# Side-chain changes in a minibinder against an AraC effector-binding domain

The target was an AraC effector-binding domain-containing protein from Bacillota.

Target sequence: MEYRIENLDFEMRIVGKGKSVKTSRPFKIIPLLWGSAKKDGFRQELIDMSWENPKCTLESLLGVCGKEAAITDEDFTYFMGVRYDGEAPSGMETLVIPQSTWAVFPNIPDAWKRLYSEWVPTSGYELANLPCIECYYGPKHKPRHELWVPVIPK

Starting binder sequence: DDDDEERQFRMAAAAIPLLRFFIRRIKRAIARGDEEEKEKLIRKAIKLFSEDFSTDDIIDILERYLFA

This is the structural model for those sequences.
């Protein structure tokens, strides 16, 4: 299973919008949220913001799912944003990620199943209680997607 | 390009904490001896994930983390 370890030695700010997602249907709703963001111009606003404050780490569109303690039987928040160190524009929110360690998987579709069945049992890490992050790069980037999973050494 | 991008929008970042949420809830039901709630939660987890993920993978994960 291909992965790398990334350390955030600083507090990272993600700016965007949180959307309520029904816990009963998350895998139908989340793609529709990105589709709506494309149609109403929100996705383009995020892309434009990423140009204003480019960074080497997490320089892409981000899908952020909060820690499992924030999930209820009814709903949870899915946050669509970009890394941005400036003040959030009107109508947007700032999500703060503290100093942390991450396992980064360049193949999002397969990573979650192998995470639980293969990686966690053998890696020497345990899952941390921080959000998980999907990174969506441009169509010519390699990899096109990454999954960032917060971890702590055992 | 939009169709390819939408097809590659996977919900893995949500799948991880959601599965942890169900595992925690099922473990609590087991600790209380609530067999009906346990079975209900297992069925919910399988149903929720099986439309987009392998049912065998979900069962294997549950067996590892609930009954190990």
């Amino acid at each position: 299973m291909e992965y790398r370890i990334e350390n955030l030695d600083f507090e990272m700010r993600i700016v965007g919008k949180g959307k309520s997602v029904k816990t009963s249907r998350p895998f139908k709703i989340i793609p529709l949220l990105w589709g709506s963001a494309k149609k109403d111009g929100f996705r383009q606003e995020l892309i434009d913001m990423s140009w204003e404050n480019p960074k080497c780490t997490l320089e892409s569109l981000l899908g952020v799912c909060g820690k499992e303690a924030a999930i209820t039987d009814e709903d949870f928040t899915y946050f669509m944003g970009v890394r941005y160190d400036g003040e959030a524009p009107s109508g947007m929110e700032t999500l703060v990620i503290p100093q942390s360690t991450w396992a980064v998987f360049p193949n999002i579709p397969d990573a979650w199943k192998r995470l639980y069945s293969e990686w966690v049992p053998t890696s020497g890490y345990e899952l941390a209680n921080l959000p998980c992050i999907e990174c969506y790069y441009g169509p010519k980037h390699k990899p096109r997607h990454e999954l960032w999973v917060p971890v702590i050494p055992k | 390009d939009d169709d390819d991008e939408e097809r590659q929008f996977r919900m893995a970042a949500a799948a991880i904490p959601l599965l942890r949420f169900f595992i925690r809830r099922i473990k609590r039901a087991i600790a209380r001896g609530d067999e009906e709630e346990k079975e209900k939660l297992i069925r919910k987890a399988i149903k929720l994930f099986s439309e987009d993920f392998s049912t065998d993978d979900i069962i294997d994960i549950l067996e590892r983390y609930l009954f190990a």

All structures and binding outcomes described here were predicted by computation, and none was measured.

## Step 1: A12R and L19P

In the starting binder, the first template, helix 1 residue A12 touched target W112 and L147 and made a backbone hydrogen bond to E134, while binder L19 met target Y116. Together, A12R and L19P seemed to diminish predicted affinity greatly. No reliable bound arrangement emerged. Arginine may have crowded a small site, or proline disrupted the helix.

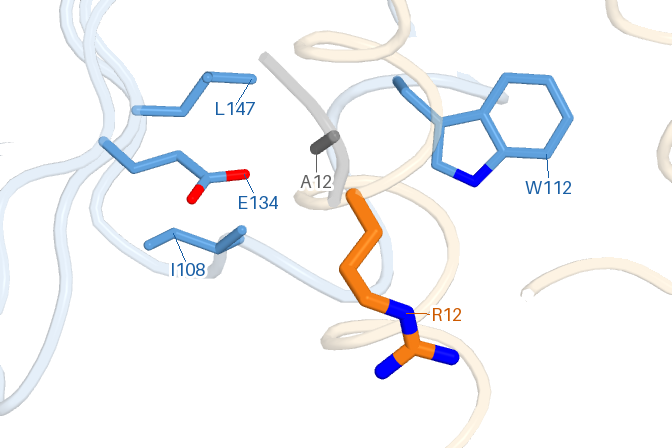
A12R laid onto the template's pose near target W112, E134 and L147, with the old side chain gray, the new one orange and target residues blue. Dashes in these pictures mark polar contacts in a single prediction; the description keeps to bonds found in a majority of the models.

## Step 2: Q8M

Q8M replaced a glutamine in the binder's N-terminal loop that hydrogen-bonded to target H145. The variant's predicted affinity sank below the template's. Methionine touched target Y136 and H145 but lacked that bond, and binder R10 lost its backbone bond to target Y136. Nonpolar contact apparently did not compensate.

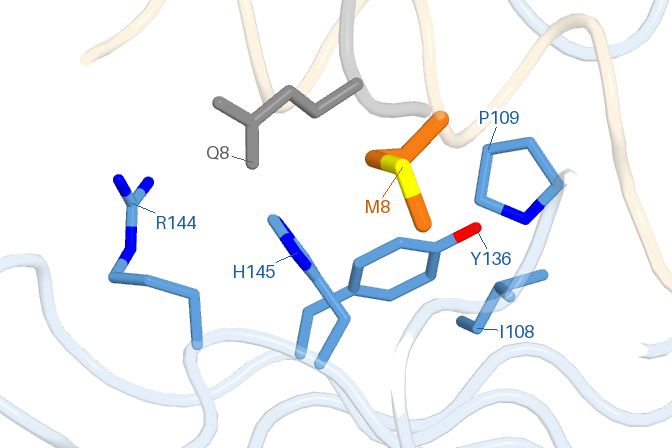
Q8M beside target Y136, R144 and H145.

## Step 3: R10D

R10D changed a loop arginine that lay against target P109 and bonded through its backbone to Y136. The variant was predicted to engage the target far less strongly than the template did. Aspartate kept the bond but lost the proline contact, and the salt bridge from binder R24 to target E68 disappeared. Both losses may have contributed.

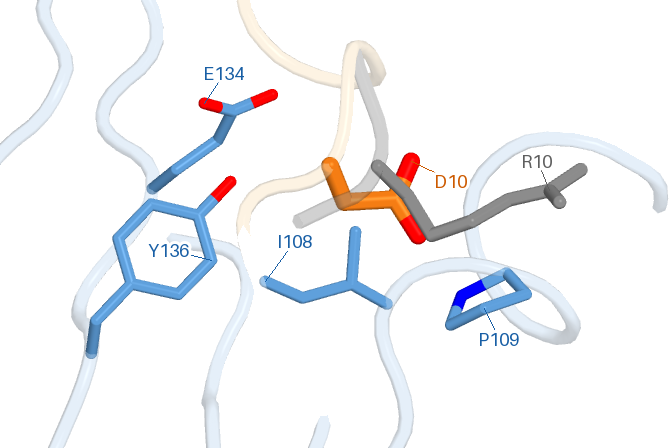
R10D near target P109 and Y136.

## Step 4: L19K and F49M

L19K altered helix 1 where it met target Y116, and F49M altered helix 2 where it met target F27. Modeling suggested that the pair loosened binding sharply. The binder could not be placed with confidence. A charge within a nonpolar contact or the loss of an aromatic ring could have been responsible.

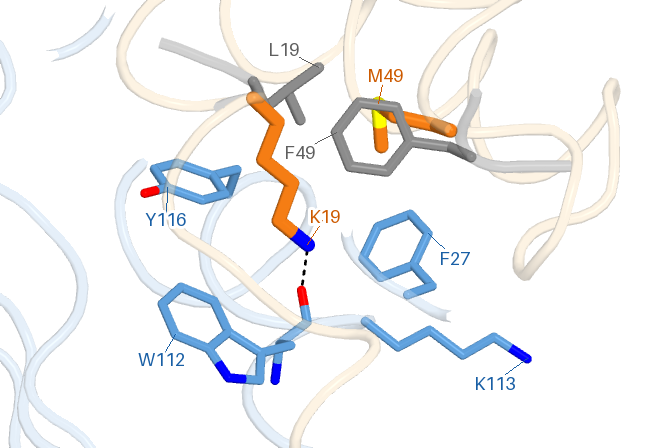
L19K and F49M with target F27, W112 and Y116.

## Step 5: Q8F and F9Y

Binder Q8 hydrogen-bonded to target H145, and its neighbor F9 touched target W34 and Y136. Q8F with F9Y appeared to diminish computed affinity. Tyrosine kept the ring contacts and added a hydrogen bond to target R43, but phenylalanine merely touched the histidine. As with Q8M, losing the glutamine's bond was a plausible cost.

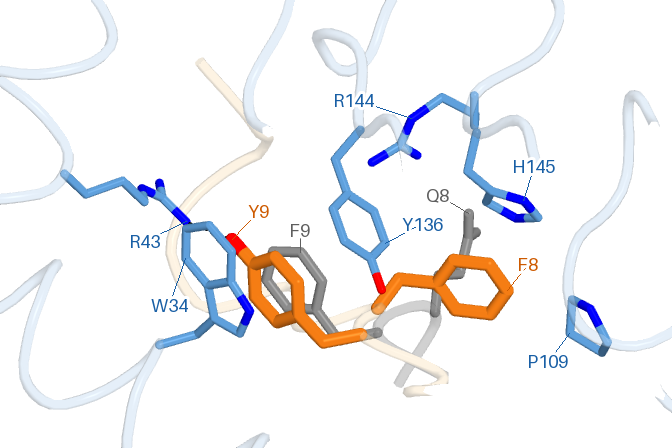
Q8F and F9Y among target W34, R43, Y136 and H145.

## Step 6: L48K

L48K replaced a helix 2 leucine resting against target P26 and F27. The variant's expected affinity fell far below the template's. No dependable complex was obtained, possibly because lysine's charge was poorly accommodated against these nonpolar rings.

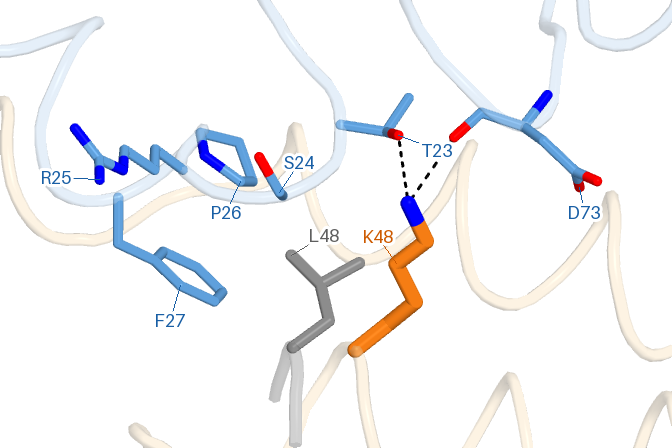
L48K near target P26 and F27.

## Step 7: L19M and F21W

In binder helix 1, L19 touched target Y116, while binder F21 lay along target I71, T72 and D73. The variant with L19M and F21W was predicted to engage the target more strongly and became the template. Methionine additionally reached target W112. Tryptophan added target T23 and E68 and hydrogen-bonded to the backbone of I71, which phenylalanine's ring cannot do. Either change, or both, could have produced the gain.

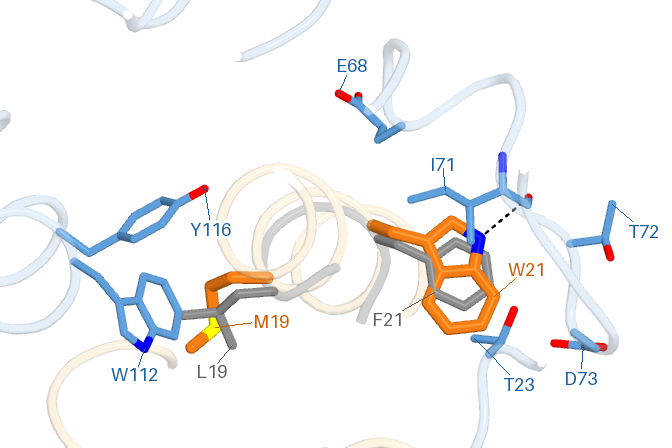
L19M and F21W with target T23, I71, W112 and Y116.

## Step 8: R10E

R10E reversed the charge of a residue that now touched target W34 and Y136, close to the positive R43. The modeled complex suggested essentially unchanged binding. Glutamate kept the backbone bond to target Y136 and shifted to I108 and P109. Negative charge alone therefore seemed unlikely to explain R10D; side-chain length or the different template may have mattered.

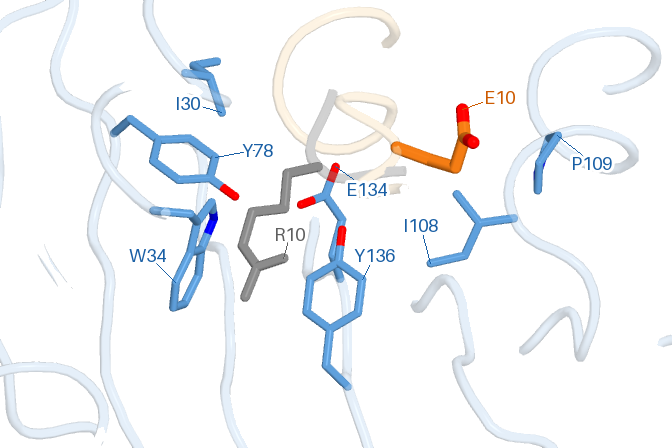
R10E among target W34, I108, P109 and Y136.

## Step 9: E5Q and F53V

Binder E5 formed a salt bridge with target R144, and binder F53, in the loop after helix 2, touched target W112 and K113. E5Q with F53V seemed to leave predicted affinity intact, and neither was retained. Glutamine found no stable partner, whereas valine kept both contacts. A new salt bridge from binder D57 to target K113 may have offset the lost one.

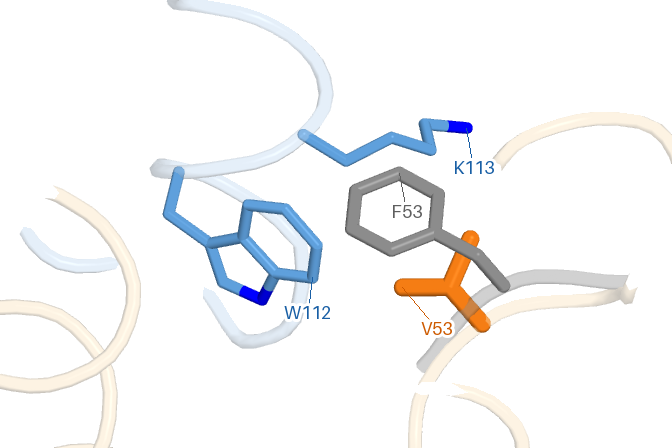
F53V beside target W112 and K113.

## Step 10: L48F

L48F enlarged the leucine that contacted target P26 and F27. The variant's computed affinity dropped below the template's. Phenylalanine touched target T23 and P26 but left F27, and several contacts of the binder's N-terminal loop vanished. Alongside L48K, this suggested a need for leucine's shape as well as its hydrophobicity.

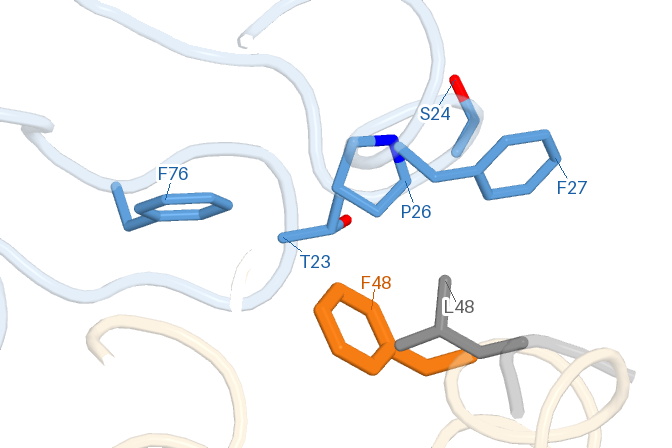
L48F with target T23, P26 and F27.

## Step 11: R10M and F53D

R10M changed the arginine against target W34 and Y136, and F53D the ring against target W112 and K113. In the prediction, this variant engaged the target about as strongly as the template, which was kept. Methionine held both aromatic contacts and added target P31, while aspartate formed a salt bridge with target K113. Lost backbone bonds to target E134 and Y136 may have canceled these gains.

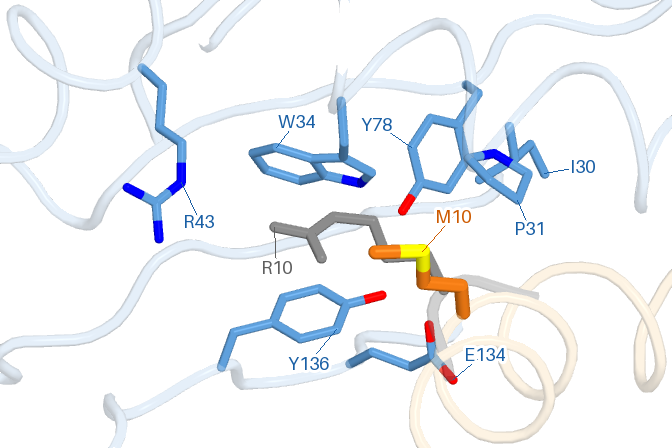
R10M near target P31, W34 and Y136.

## Step 12: E5D and M19I

Binder E5 paired with target R144, and binder M19 spanned target W112 and Y116. The model suggested that E5D with M19I made little difference to binding, so the template stood. Aspartate had no lasting contact, and isoleucine retained only target Y116. A new salt bridge between binder D52 and target K113 possibly compensated.

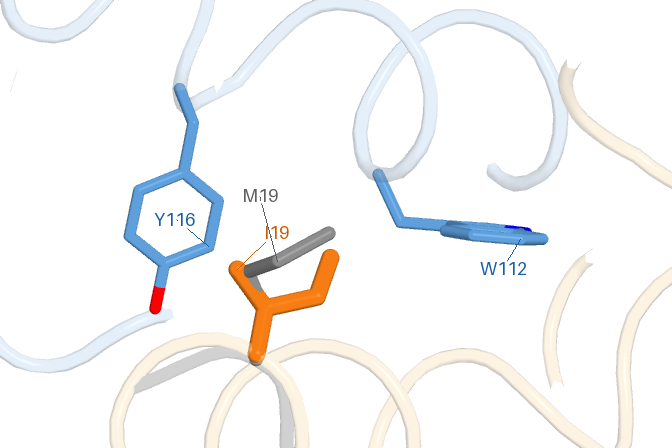
M19I beside target W112 and Y116.

## Step 13: I23L

I23L altered a helix 1 residue that only grazed target Y116. The change appeared to reduce predicted affinity. Leucine made fuller contact with the tyrosine, but binder D3 and E6 lost salt bridges to target K38 and R43. The local contacts did not explain the decline.

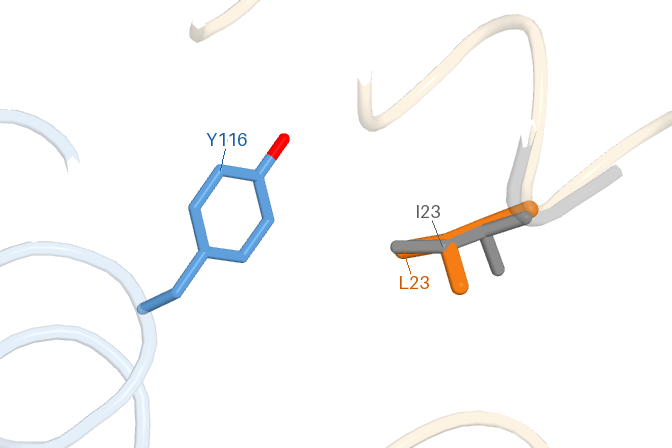
I23L next to target Y116.

## Step 14: M11G

M11G removed the side chain just before helix 1, where methionine touched target F27 and bonded through its backbone to E134. The variant's predicted affinity rose above the template's, and the change was carried forward. Glycine kept that bond. Binder Q8 gained a backbone bond to target Y136, and binder F9 reached target W34 and L61, although salt bridges to target R43 and R144 were lost. Glycine's conformational freedom probably let the loop settle more favorably.

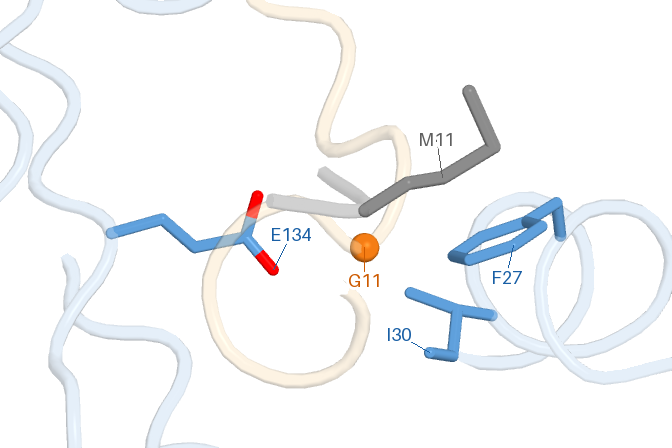
M11G near target F27, I30 and E134.

## Step 15: A13G

A13G removed a helix 1 methyl group lying against target C132, I133 and E134. The variant was expected to engage the target about as strongly as the template and was not adopted. Glycine lost that packing but made a backbone bond to target E134, which may have balanced the loss.

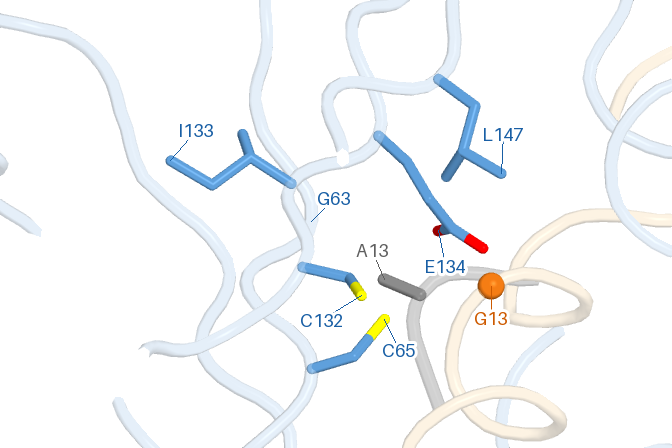
A13G with target C132, I133 and E134.

## Step 16: G11M and A13G

G11M restored methionine where glycine bonded to target E134, and A13G again trimmed the alanine against target C132 to E134. The modeled complex suggested looser binding than the template's. Methionine regained target F27 without the backbone bond, and binder G13 only brushed the target. Because A13G alone had been neutral, methionine's return was the likelier cause.

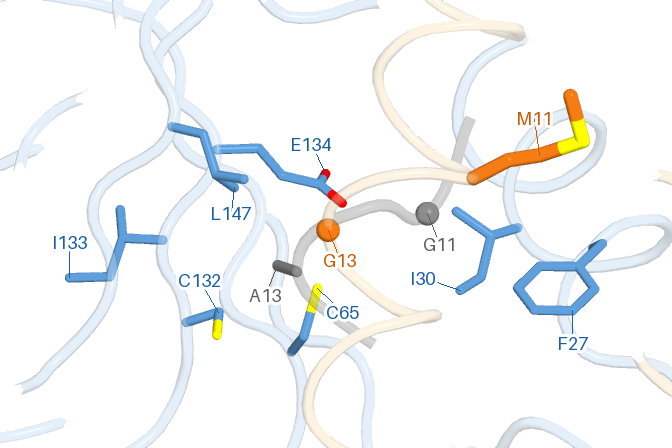
G11M and A13G among target F27, C132 and E134.

## Step 17: P17Q and D52F

Binder P17 in helix 1 touched target C65, E68 and C132, while binder D52 in helix 2 hydrogen-bonded to target W112. P17Q with D52F seemed to enhance predicted affinity, and both were kept. Glutamine hydrogen-bonded to the backbones of target C65, G66, E68 and L130, and phenylalanine lay against target F27 and W112. Satisfying backbone polar groups, removing a helical proline and extending aromatic packing could each have helped; the changes were not tested separately.

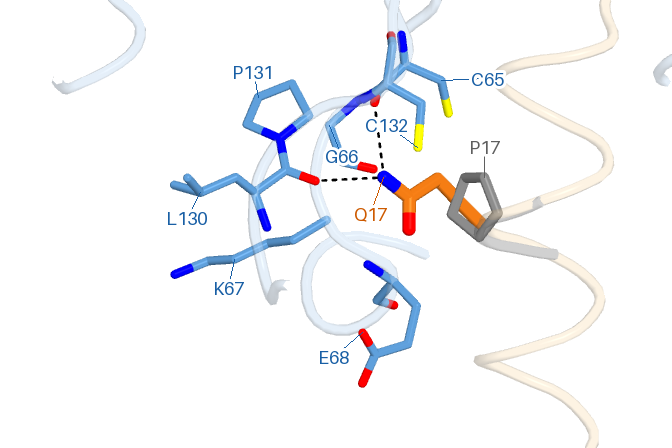
P17Q with target C65, G66, E68 and L130.

## Final design and predicted preferences

The best design came from step 17. It carried M11G, P17Q, L19M, F21W and D52F and was predicted to bind far better than the starting binder, with a confidently modeled interface.

Final binder sequence: DDDDEERQFRGAAAAIQLMRWFIRRIKRAIARGDEEEKEKLIRKAIKLFSEFFSTDDIIDILERYLFA

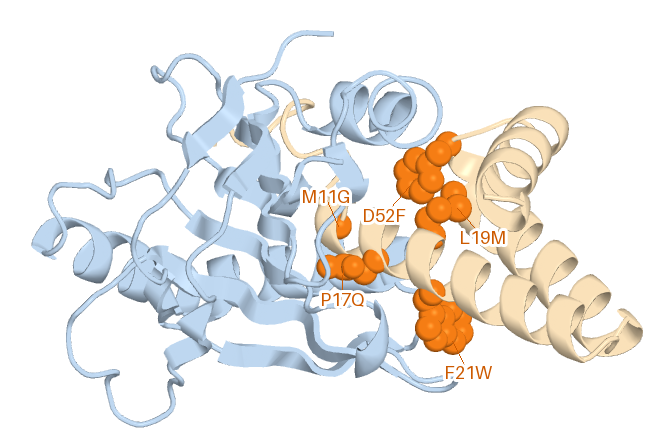
The whole final complex, with the target pale blue, the binder pale orange and side chains that differ from the start as orange spheres.

The predictions favored an interface carried by binder helix 1, with small residues at positions 12 to 15 and backbone bonds from positions 11 to 13 to target E134. Nonpolar side chains at 16 and 19 covered target W112 and Y116, and leucine at 18 met target P26, I71 and F76. Glutamine at 17 and tryptophan at 21, each introduced with another change, bonded to target backbone, while arginines at 20, 24 and 25 paired with target E68 or D73.

Outside that helix, the models favored glycine at binder position 11, glutamine at 8 and leucine at 48, with aromatic rings at 49 and 52 against target F27 and W112. Binder positions 5 and 53 tolerated the paired changes tried. The predictions argued against aspartate at 10, leucine at 23, and lysine or phenylalanine at 48. Less certainly, because they were tested only in pairs, they also disfavored arginine at 12, proline or lysine at 19, and methionine at 49.